# Mutational analysis of an antibody Fv designed against a DUF4936 protein

Target, a DUF4936 domain-containing protein from Orrella marina: MGTGRTCKGACRVFLFVYYKFIAQAYPSIATQLAELETTVHERFPEVSIRLLRRPEADSSGQQTWMEMYEIQGRDLPGLQSLLSELVDRLGLPPKRAIEVFIAPGE

Starting antibody Fv: VH: QVQLVQSGAEVKKPGASVKVSCKASGYDFTSYRTHWVRQAPGQGLEWMGWIGPANGGANYTQMFQGRVTMTRDTSISTAYMEVSRLRSDDTAVYYCARIRFTNVEDHSMSVWGKGTTVTVSS VL: QSALTQPPSASGSPGQSVTISCTGTSSDIGDDDFVSWYQQHPGKAPKLMIYEVSKRPSGVPDRFSGSKSGNTASLTVSGLQAEDEADYYCSSLFDNGPLVFGGGTKLTVL

Predicted starting complex, target first:
């Protein structure tokens, strides 16, 4: 019985990163994410990045934001390593969910 | 060598303000948050807030909102913490620290200043 | 914010083991792996002993170990030595918000 398939090289990988936070604790998050996007594009020129958020905070006042990345599978480890460094250096929310997907036909 | 050097002890009267400095060396100051933690005599550690990194702002605990201002001068790698309207229960040692949360494995991941003693008395 | 709860004191004889507990909630300990432990000798700044629940920074001996179960984190100090006599604080994040500390445990080596 095997585990899920590992994308080893040329296939496209979709990385989803999302997290919750109270807006006042991260007053510059949009600016810091813009810097993250610039830095990631410099290292991985072919990456596709989309930044999303829920329209409204939840009942406890927490916002939910998502970073969506599309990249070649061979670059995923380098991307994850860079993102981990940037979370600390840009002061982004450290408690985050990270999920990796490939297309069903891969 | 990574270190944080804090300004000297202060004696203040109730109602005054105090501004503590924290000069960083040995690392890229603009790439990391600077945390402020205080410790009243005989008491535990109490987080006050952070500032940075880069173009990031400051975040304070609710107890300190309105009385604490955290600023920095990146040209001299120095963070500042100012407490206004001092009360006698603000007597404490005030520490600055670089505290990292992710992907750190070396002994420099948590670097603390030696502390600045602030005494508030009539 | 909610404090992390530690026993105020602990003790052991040289060569023995002592475990210090740190109890919080799912928001600070149970759901996440950002638990740290600090050692503080009198008049000194805190020193990081454990991060990410169980990891040791370089230079911290392996007789210091950390773990958690549910909402309780634990620091175990084995092979107690006289220099281990200090105050110990746990810390974690409450969600993505404030950093929280435990009240501290004074460890006495008998």
């Amino acid at each position: 019985m095997g585990t899920g398939r590992t994308c080893k090289g040329a296939c496209r990988v979709f990385l989803f990163v999302y997290y919750k936070f109270i807006a006042q604790a991260y007053p510059s998050i949009a600016t810091q994410l813009a810097e993250l996007e610039t830095t990631v594009h410099e290292r991985f020129p072919e990456v596709s990045i989309r930044l999303l958020r829920r329209p409204e905070a939840d009942s406890s006042g927490q916002q939910t934001w998502m970073e969506m990345y599309e990249i070649q599978g061979r670059d995923l480890p380098g991307l994850q390593s860079l993102l981990s460094e940037l979370v600390d250096r840009l002061g982004l929310p450290p408690k985050r969910a990270i999920e990796v997907f490939i297309a069903p036909g891969e | 060598q990574v270190q944080l050097v804090q300004s000297g002890a202060e004696v203040k009267k109730p109602g005054a303000s105090v501004k503590v400095s924290c000069k960083a060396s040995g690392y890229d100051f603009t790439s990391y948050r600077t945390h402020w933690v205080r410790q009243a005599p005989g008491q535990g550690l109490e987080w006050m807030g952070w500032i940075g990194p880069a173009n990031g702002g400051a975040n304070y605990t609710q107890m300190f909102q309105g009385r604490v201002t955290m600023t920095r001068d990146t040209s001299i790698s120095t963070a500042y913490m100012e407490v206004s309207r001092l009360r006698s229960d603000d007597t404490a040692v005030y520490y600055c620290a670089r505290i990292r949360f992710t992907n750190v494995e070396d002994h420099s991941m948590s670097v603390w200043g030696k502390g600045t003693t602030v005494t508030v008395s009539s | 914010q909610s404090a992390l709860t530690q026993p105020p004191s602990a003790s052991g004889s040289p060569g023995q083991s002592v475990t210090i507990s740190c109890t919080g909630t799912s928001s600070d300990i149970g759901d996440d792996d950002f638990v740290s432990w600090y050692q503080q000798h009198p008049g000194k700044a805190p020193k990081l002993m454990i991060y990410e629940v169980s990891k040791r920074p370089s230079g911290v001996p392996d007789r210091f170990s950390g773990s958690k179960s549910g909402n309780t984190a634990s620091l175990t100090v084995s092979g107690l030595q006289a220099e281990d006599e200090a105050d110990y604080y746990c810390s974690s994040l409450f969600d993505n918000g404030p950093l929280v500390f435990g009240g501290g445990t004074k460890l006495t080596v008998l």

The site centers on target residues Ser84 to Ala97, where a helix bearing Asp88 and Arg89 runs into a loop containing Gly91, Pro94 and Lys95. The target segment from Lys20 to Glu35 lies alongside. At the start, the heavy chain covers the helix end and the light chain gathers around target Lys95.

All structures and effects on binding are computed rather than measured, and may be mistaken. Numbering is sequential along each chain and follows no antibody scheme. Each variant is made from, and compared with, the best design so far.

## 1. Heavy-chain Y32H/G52A

Heavy-chain Tyr32, in CDR-H1, rests against target Asp88 and Arg89, while Gly52 in CDR-H2 has no stable contact. The variant ranks higher, and both mutations are carried forward.

Both new side chains touch the target only lightly, but the pose shifts. Heavy-chain Arg33 moves its hydrogen bond from the backbone of target Gly91 to that of Leu92, and now meets Pro94. This reseating may explain the gain, which cannot be assigned to either mutation alone.

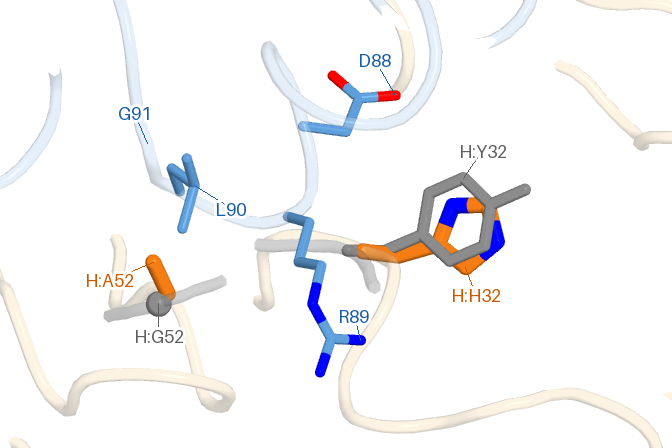
Heavy-chain Y32H/G52A near target Asp88 to Gly91, with the old binder overlaid on the new pose, old side chains gray, new ones orange and target residues blue. The close-ups each come from a single predicted structure, whose polar contacts are dashed; the text goes by what most predictions agree on, which may be fewer bonds.

## 2. Light-chain D32E

Light-chain Asp32, in CDR-L1, now only grazes target Lys95. Lengthening it to glutamate is predicted to be harmless, without benefit, and the mutation is not kept. Glutamate makes the same marginal contact, so the extra reach apparently adds little.

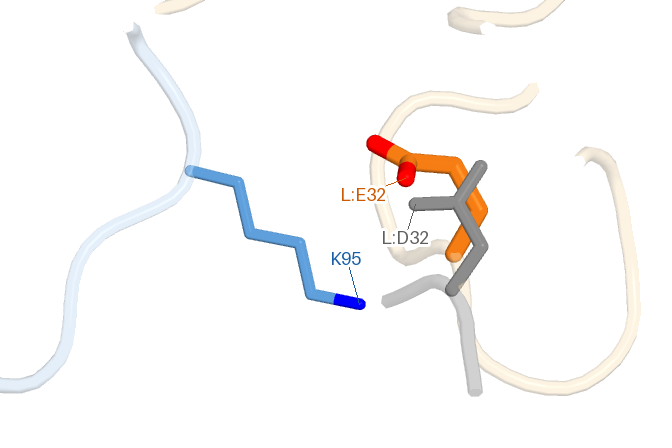
Light-chain D32E beside target Lys95.

## 3. Heavy-chain G57I

Heavy-chain Gly57, in CDR-H2, has no lasting contact in the current pose. Isoleucine is predicted to improve binding and is carried forward. It lies against target Ser28 and Gln32, probably burying surface that glycine, having no side chain, leaves exposed.

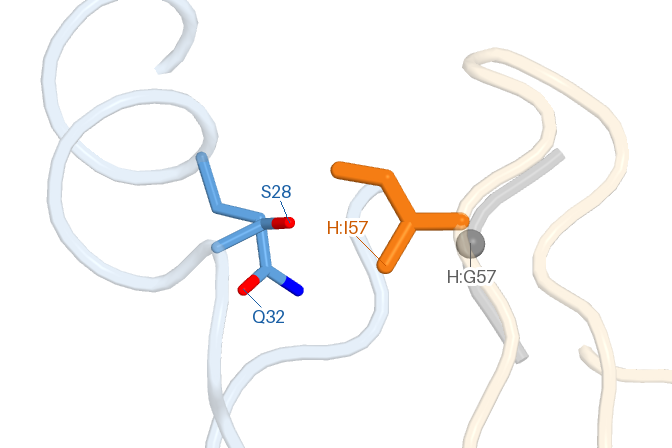
Heavy-chain G57I with target Ser28 and Gln32.

## 4. Heavy-chain A54Y/S110E and light-chain D28N

Heavy-chain Ala54, in CDR-H2, brushes target Arg89; heavy-chain Ser110 and light-chain Asp28 have no regular partner. The variant ranks about the same and is set aside.

The tyrosine covers target Glu35, Arg89 and Leu90, while the other new residues stay unengaged. Losses elsewhere, including the hydrogen bond from heavy-chain Ser31 to target Arg89, may cancel the added packing.

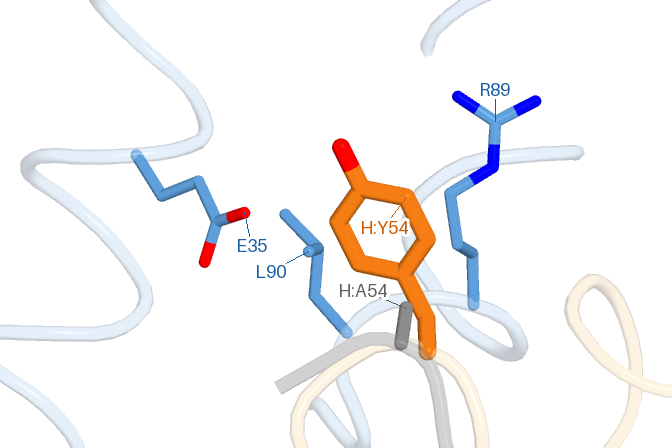
Heavy-chain A54Y with target Glu35, Arg89 and Leu90.

## 5. Heavy-chain R33W

Heavy-chain Arg33, in CDR-H1, forms a salt bridge with target Asp88, hydrogen-bonds to the backbone of Val87 and Leu92, and lies against Gly91. The tryptophan variant is expected to be a much weaker binder and is dropped.

The ring contacts target Gly91 and Pro94, and bonds to the Asp88 backbone, but arginine's salt bridge and its bonds to Val87 and Leu92 disappear. A helix end exposes carbonyl oxygens, which likely favor a positively charged hydrogen-bond donor.

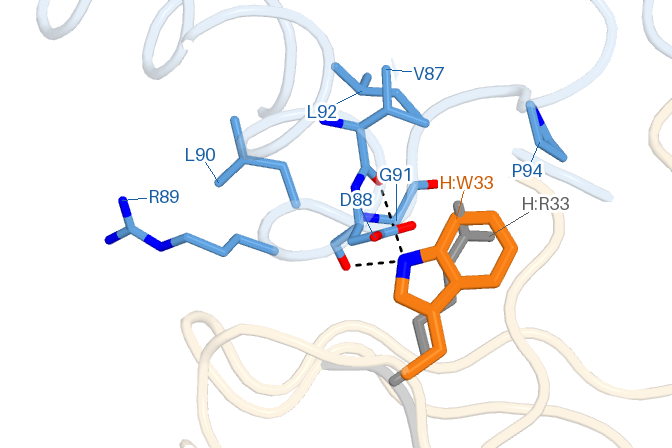
Heavy-chain R33W with target Val87 to Leu92 and Pro94.

## 6. Light-chain D32G/D95Y

Light-chain Asp32 lightly touches target Lys95, and Asp95 in CDR-L3 rests on target Gln62. Predicted binding is essentially unchanged, and neither mutation is kept. The glycine loses contact while the tyrosine retains the same partner, suggesting that neither aspartate is essential in this design.

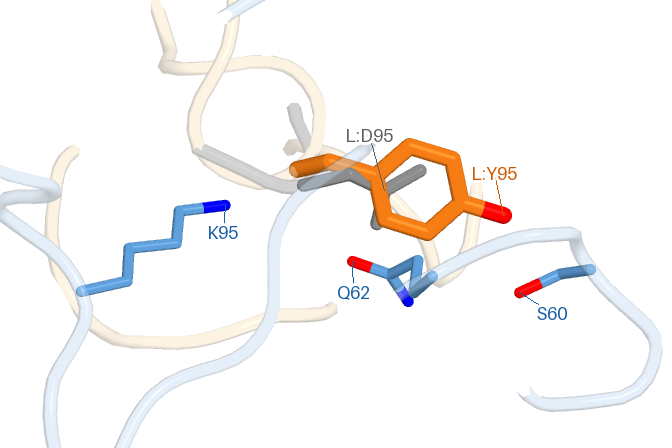
Light-chain D95Y with target Ser60, Gln62 and Lys95.

## 7. Heavy-chain S31A/A52K

Heavy-chain Ser31 hydrogen-bonds to target Arg89, and heavy-chain Ala52 skims target Arg89, Leu90 and Gly91. The pair ranks far lower and is discarded.

No reliable pose emerges, so the new contacts cannot be read. Lysine may be too long for the space by the helix end, although removing the serine hydroxyl could also contribute.

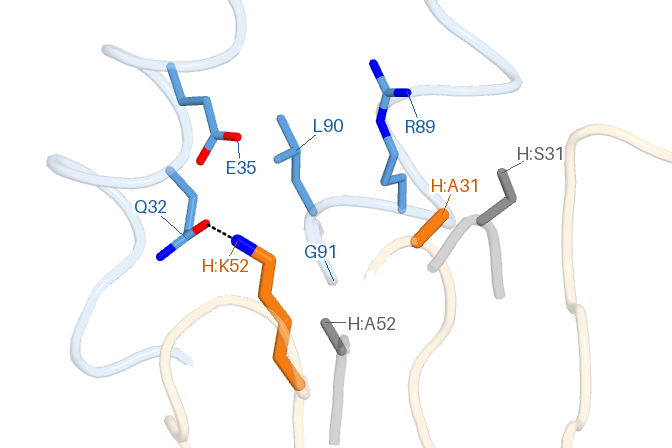
Heavy-chain S31A/A52K with target Gln32, Glu35 and Arg89 to Gly91.

## 8. Heavy-chain A52V

Heavy-chain Ala52, in light contact with the helix end, now changes alone. Valine is predicted to be harmless but no better, so alanine stays.

Valine fits more closely against target Leu90 and Gly91. Meanwhile, target Asp88 loses its bonds to heavy-chain His32 and Arg33's charged group, and gains a salt bridge with heavy-chain Arg100. These changes plausibly balance.

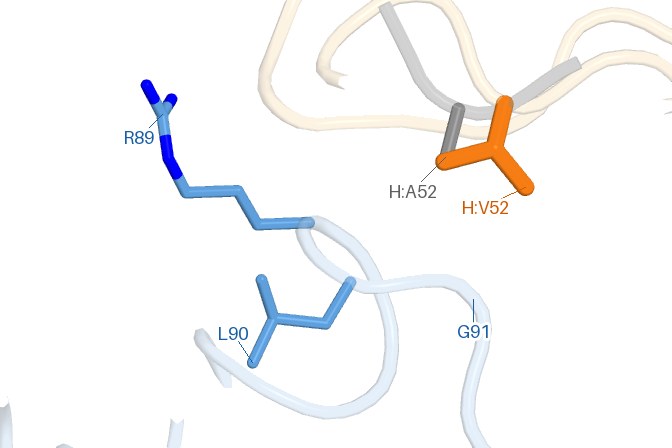
Heavy-chain A52V with target Arg89, Leu90 and Gly91.

## 9. Heavy-chain W50R

Heavy-chain Trp50, in CDR-H2, sits against target Gly91. Arginine here is predicted to impair binding and is not adopted. It hydrogen-bonds to target Tyr26 but gives up the Gly91 contact. A broad, rigid ring probably covers the exposed backbone at a glycine better than a flexible, charged chain does.

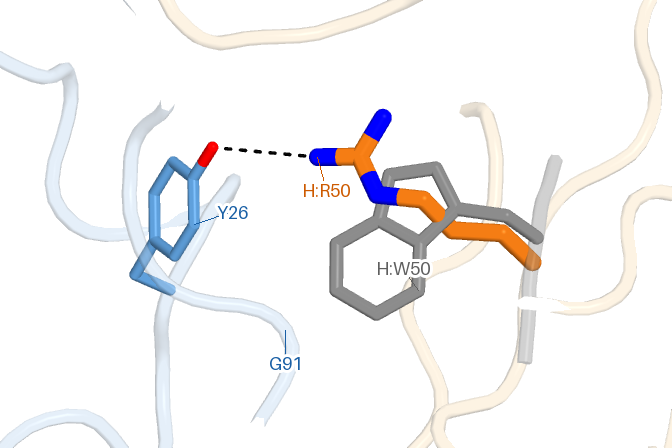
Heavy-chain W50R with target Tyr26 and Gly91.

## 10. Heavy-chain I57S/N59V and light-chain D31T

Heavy-chain Ile57 contacts target Ser28 and Gln32, heavy-chain Asn59 bonds to the target Ala25 backbone, and light-chain Asp31 grazes target Lys95. The ranking hardly moves, leaving the best design so far in place.

The serine keeps only target Gln32, the valine meets Ala25 and Tyr26, and the threonine's backbone bonds to Lys95. Gains at the latter two positions may offset the loss of isoleucine.

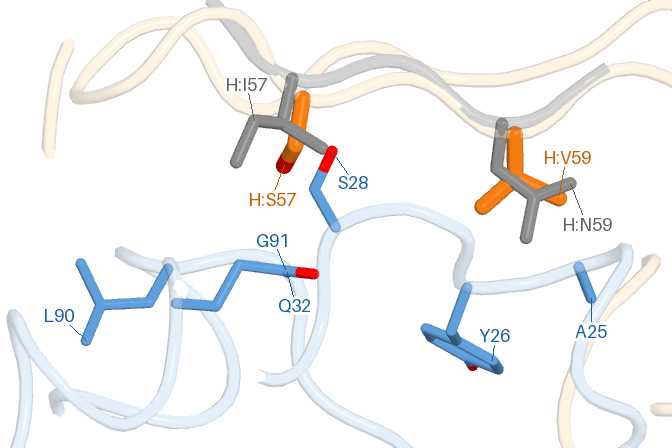
Heavy-chain I57S/N59V with target residues including Ala25, Tyr26, Ser28 and Gln32.

## 11. Heavy-chain R100Q/F101L and light-chain N96P

In CDR-H3, Arg100 brushes target Asp88 and Phe101 rests on target Pro94. Light-chain Asn96 hydrogen-bonds to the backbone of target Lys20 and Lys95 and, through its own backbone, to Tyr26. The combination is predicted to be harmful and is dropped.

The glutamine disengages, while the leucine still meets target Pro94. The proline touches target Phe21 and Ile22 but cannot donate hydrogen bonds. Losing the asparagine's network is a likely cause, though it is not isolated.

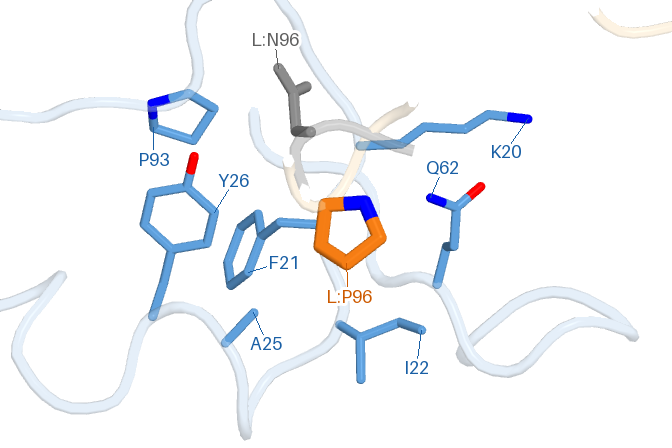
Light-chain N96P with target residues including Lys20, Phe21, Ile22 and Tyr26.

## 12. Heavy-chain I57Y and light-chain D95G/G97D

Heavy-chain Ile57 lies against target Ser28 and Gln32. Light-chain Asp95 contacts target Gln62, and light-chain Gly97 just reaches target Ala25. This variant ranks lower and is not kept.

The tyrosine retains isoleucine's partners, while the new light-chain residues make only glancing contacts. The contacts offer no clear explanation; moving a glycine may alter the preferred shape of CDR-L3.

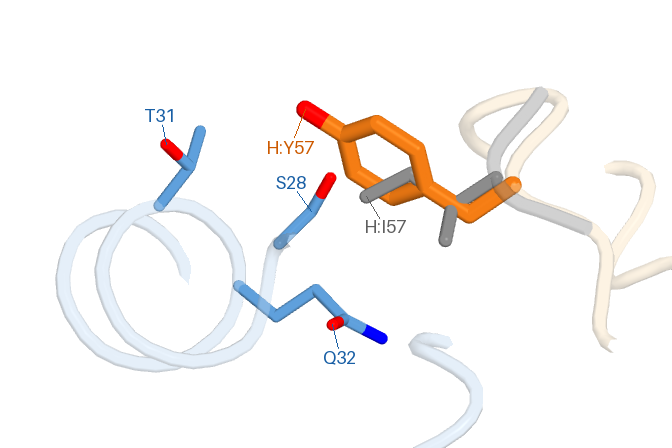
Heavy-chain I57Y with target Ser28, Thr31 and Gln32.

## 13. Heavy-chain R33H

Histidine replaces heavy-chain Arg33, which links target Asp88 with the backbone of Val87 and Leu92. A large loss of binding is predicted, so arginine stays.

Histidine keeps only the contact with target Gly91. Shorter and mostly neutral, it seems unable to span the same groups, and a new salt bridge from heavy-chain Arg100 to target Asp88 does not compensate.

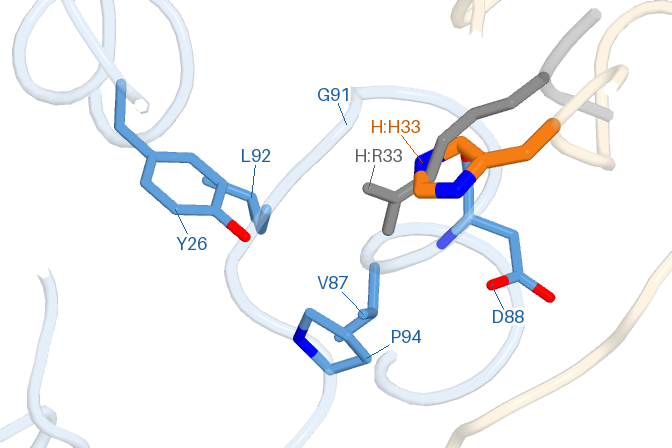
Heavy-chain R33H with target residues including Val87, Asp88, Gly91 and Leu92.

## 14. Heavy-chain A54D/N59L and light-chain D32W

Heavy-chain Ala54 skims target Arg89, heavy-chain Asn59 bonds to the target Ala25 backbone, and light-chain Asp32 grazes target Lys95. The variant is expected to be a stronger binder, and all three mutations are carried forward.

The new aspartate forms a salt bridge with target Arg89, despite the like charge of nearby Glu35. The tryptophan spreads over target Lys95, Arg96 and Ala97, while the leucine lightly touches Ala25 and Tyr26. Charge pairing and broader packing could both help, but their shares are unresolved.

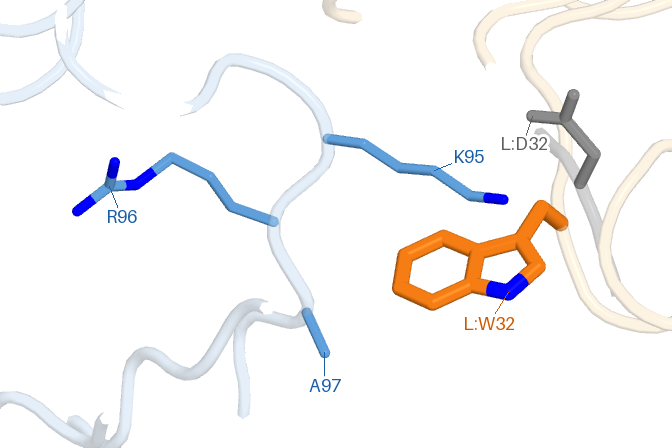
Light-chain D32W with target Lys95, Arg96 and Ala97, the old binder overlaid on the new pose.

## 15. Heavy-chain R33K and light-chain F94Y

Heavy-chain Arg33 still bonds to target Val87, Asp88 and Leu92, and lies against Gly91 and Pro94. Light-chain Phe94 brushes target Lys95. The pair is predicted to impair binding severely and is discarded.

The tyrosine's contact remains marginal, whereas the lysine merely rests against target Asp88, without a salt bridge or backbone bonds. Lysine is thus the likelier cause, suggesting that positive charge alone cannot replace arginine's branched guanidinium group.

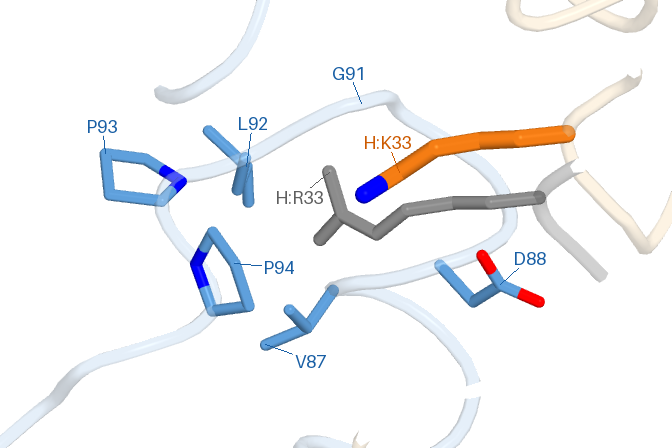
Heavy-chain R33K with target Val87, Asp88 and Gly91 to Pro94.

## 16. Heavy-chain L59N and light-chain W32D/G97N

Heavy-chain Leu59 lightly touches target Ala25 and Tyr26. Light-chain Trp32 covers target Lys95 to Ala97, and light-chain Gly97 skims target Tyr26 and Pro94. The variant ranks lower and is set aside.

Both asparagines engage target Ala25, but the aspartate scarcely reaches Lys95, which also loses its contacts with light-chain Leu93. Reduced coverage of this target loop may account for the decline.

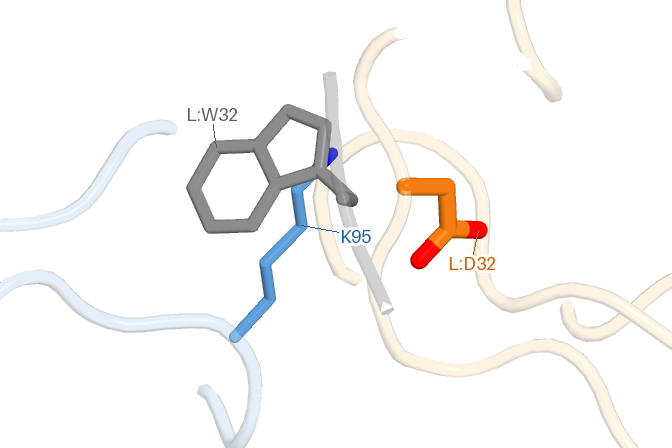
Light-chain W32D with target Lys95, the old binder overlaid on the new pose.

## 17. Heavy-chain D54V/L59N

Heavy-chain Asp54 pairs with target Arg89, and heavy-chain Leu59 sits at the edge of target Ala25 and Tyr26. A weaker binder is expected, and neither mutation is kept.

The asparagine regains its bond to the target Ala25 backbone. The valine touches target Arg89 without pairing with its charge, and heavy-chain Asp28 and Thr30 also lose their bonds to that arginine. This thinner polar network is a plausible cause.

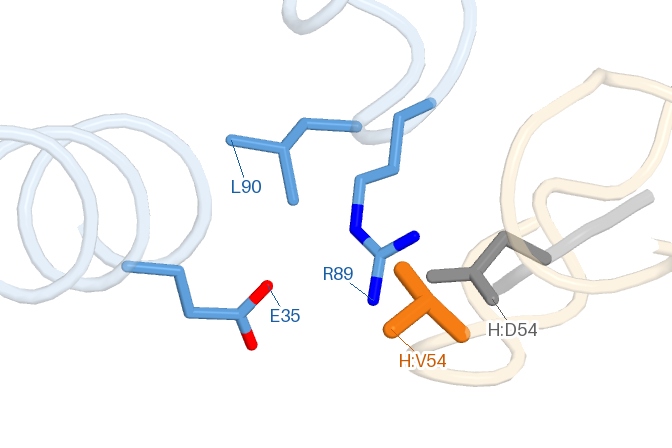
Heavy-chain D54V with target Glu35, Arg89 and Leu90.

## 18. Heavy-chain L59N and light-chain G97N/P98E

Heavy-chain Leu59 and light-chain Gly97 make slight contacts around target Tyr26, while light-chain Pro98 has no stable partner. Together the mutations are predicted to be harmful and are not adopted.

Heavy-chain Asn59 only grazes target Ala25, light-chain Asn97 lies against it, and the glutamate stays unengaged. Heavy-chain Trp50 loses contact with target Tyr26. Every variant containing L59N ranks lower, which hints that leucine is useful, but none tests it alone.

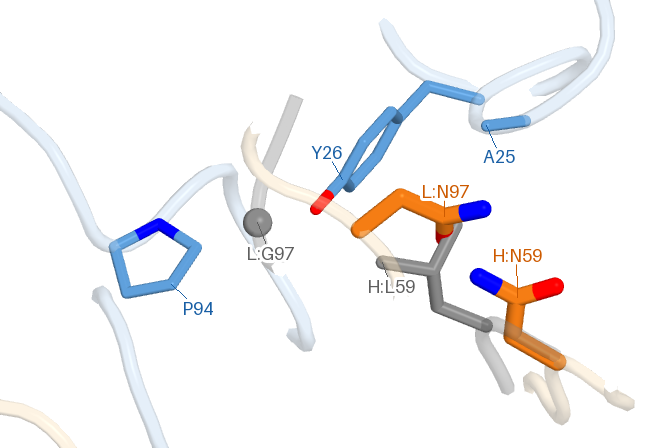
Light-chain G97N and heavy-chain L59N with target Ala25, Tyr26 and Pro94.

## The final design

The best design overall is variant 14: VH: QVQLVQSGAEVKKPGASVKVSCKASGYDFTSHRTHWVRQAPGQGLEWMGWIAPDNGIALYTQMFQGRVTMTRDTSISTAYMEVSRLRSDDTAVYYCARIRFTNVEDHSMSVWGKGTTVTVSS VL: QSALTQPPSASGSPGQSVTISCTGTSSDIGDWDFVSWYQQHPGKAPKLMIYEVSKRPSGVPDRFSGSKSGNTASLTVSGLQAEDEADYYCSSLFDNGPLVFGGGTKLTVL

It carries heavy-chain Y32H/G52A/A54D/G57I/N59L and light-chain D32W. It ranks far higher than the starting design, and its interface is predicted with confidence.

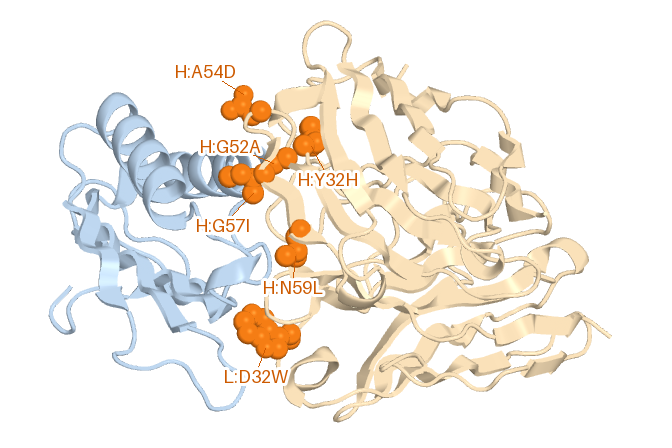
The final complex, with the target pale blue, the binder pale orange and side chains that differ from the start as orange spheres.

## What the target wants from a binder

The predictions most clearly favor arginine at heavy-chain position 33, where it pairs with target Asp88 and bonds to the backbone at the helix end. They also favor acidic and hydroxyl groups around target Arg89, supplied by heavy-chain Asp28, Thr30, Ser31 and Asp54.

Around this polar center, the predictions favor nonpolar packing. Single mutations support heavy-chain Trp50 over target Gly91 and heavy-chain Ile57 against target Gln32, while alanine and valine serve about equally at heavy-chain position 52. Support comes only from combined mutations for heavy-chain Leu59, for light-chain Trp32 across target Lys95 to Ala97, and for hydrogen bonding by light-chain Asn96.

The changes to avoid, on these predictions, are replacing heavy-chain Arg33, probably even with lysine, and exchanging heavy-chain Trp50 for arginine. With less certainty, they also disfavor lysine at heavy-chain position 52, proline at light-chain position 96, and removing the polar partners of target Arg89.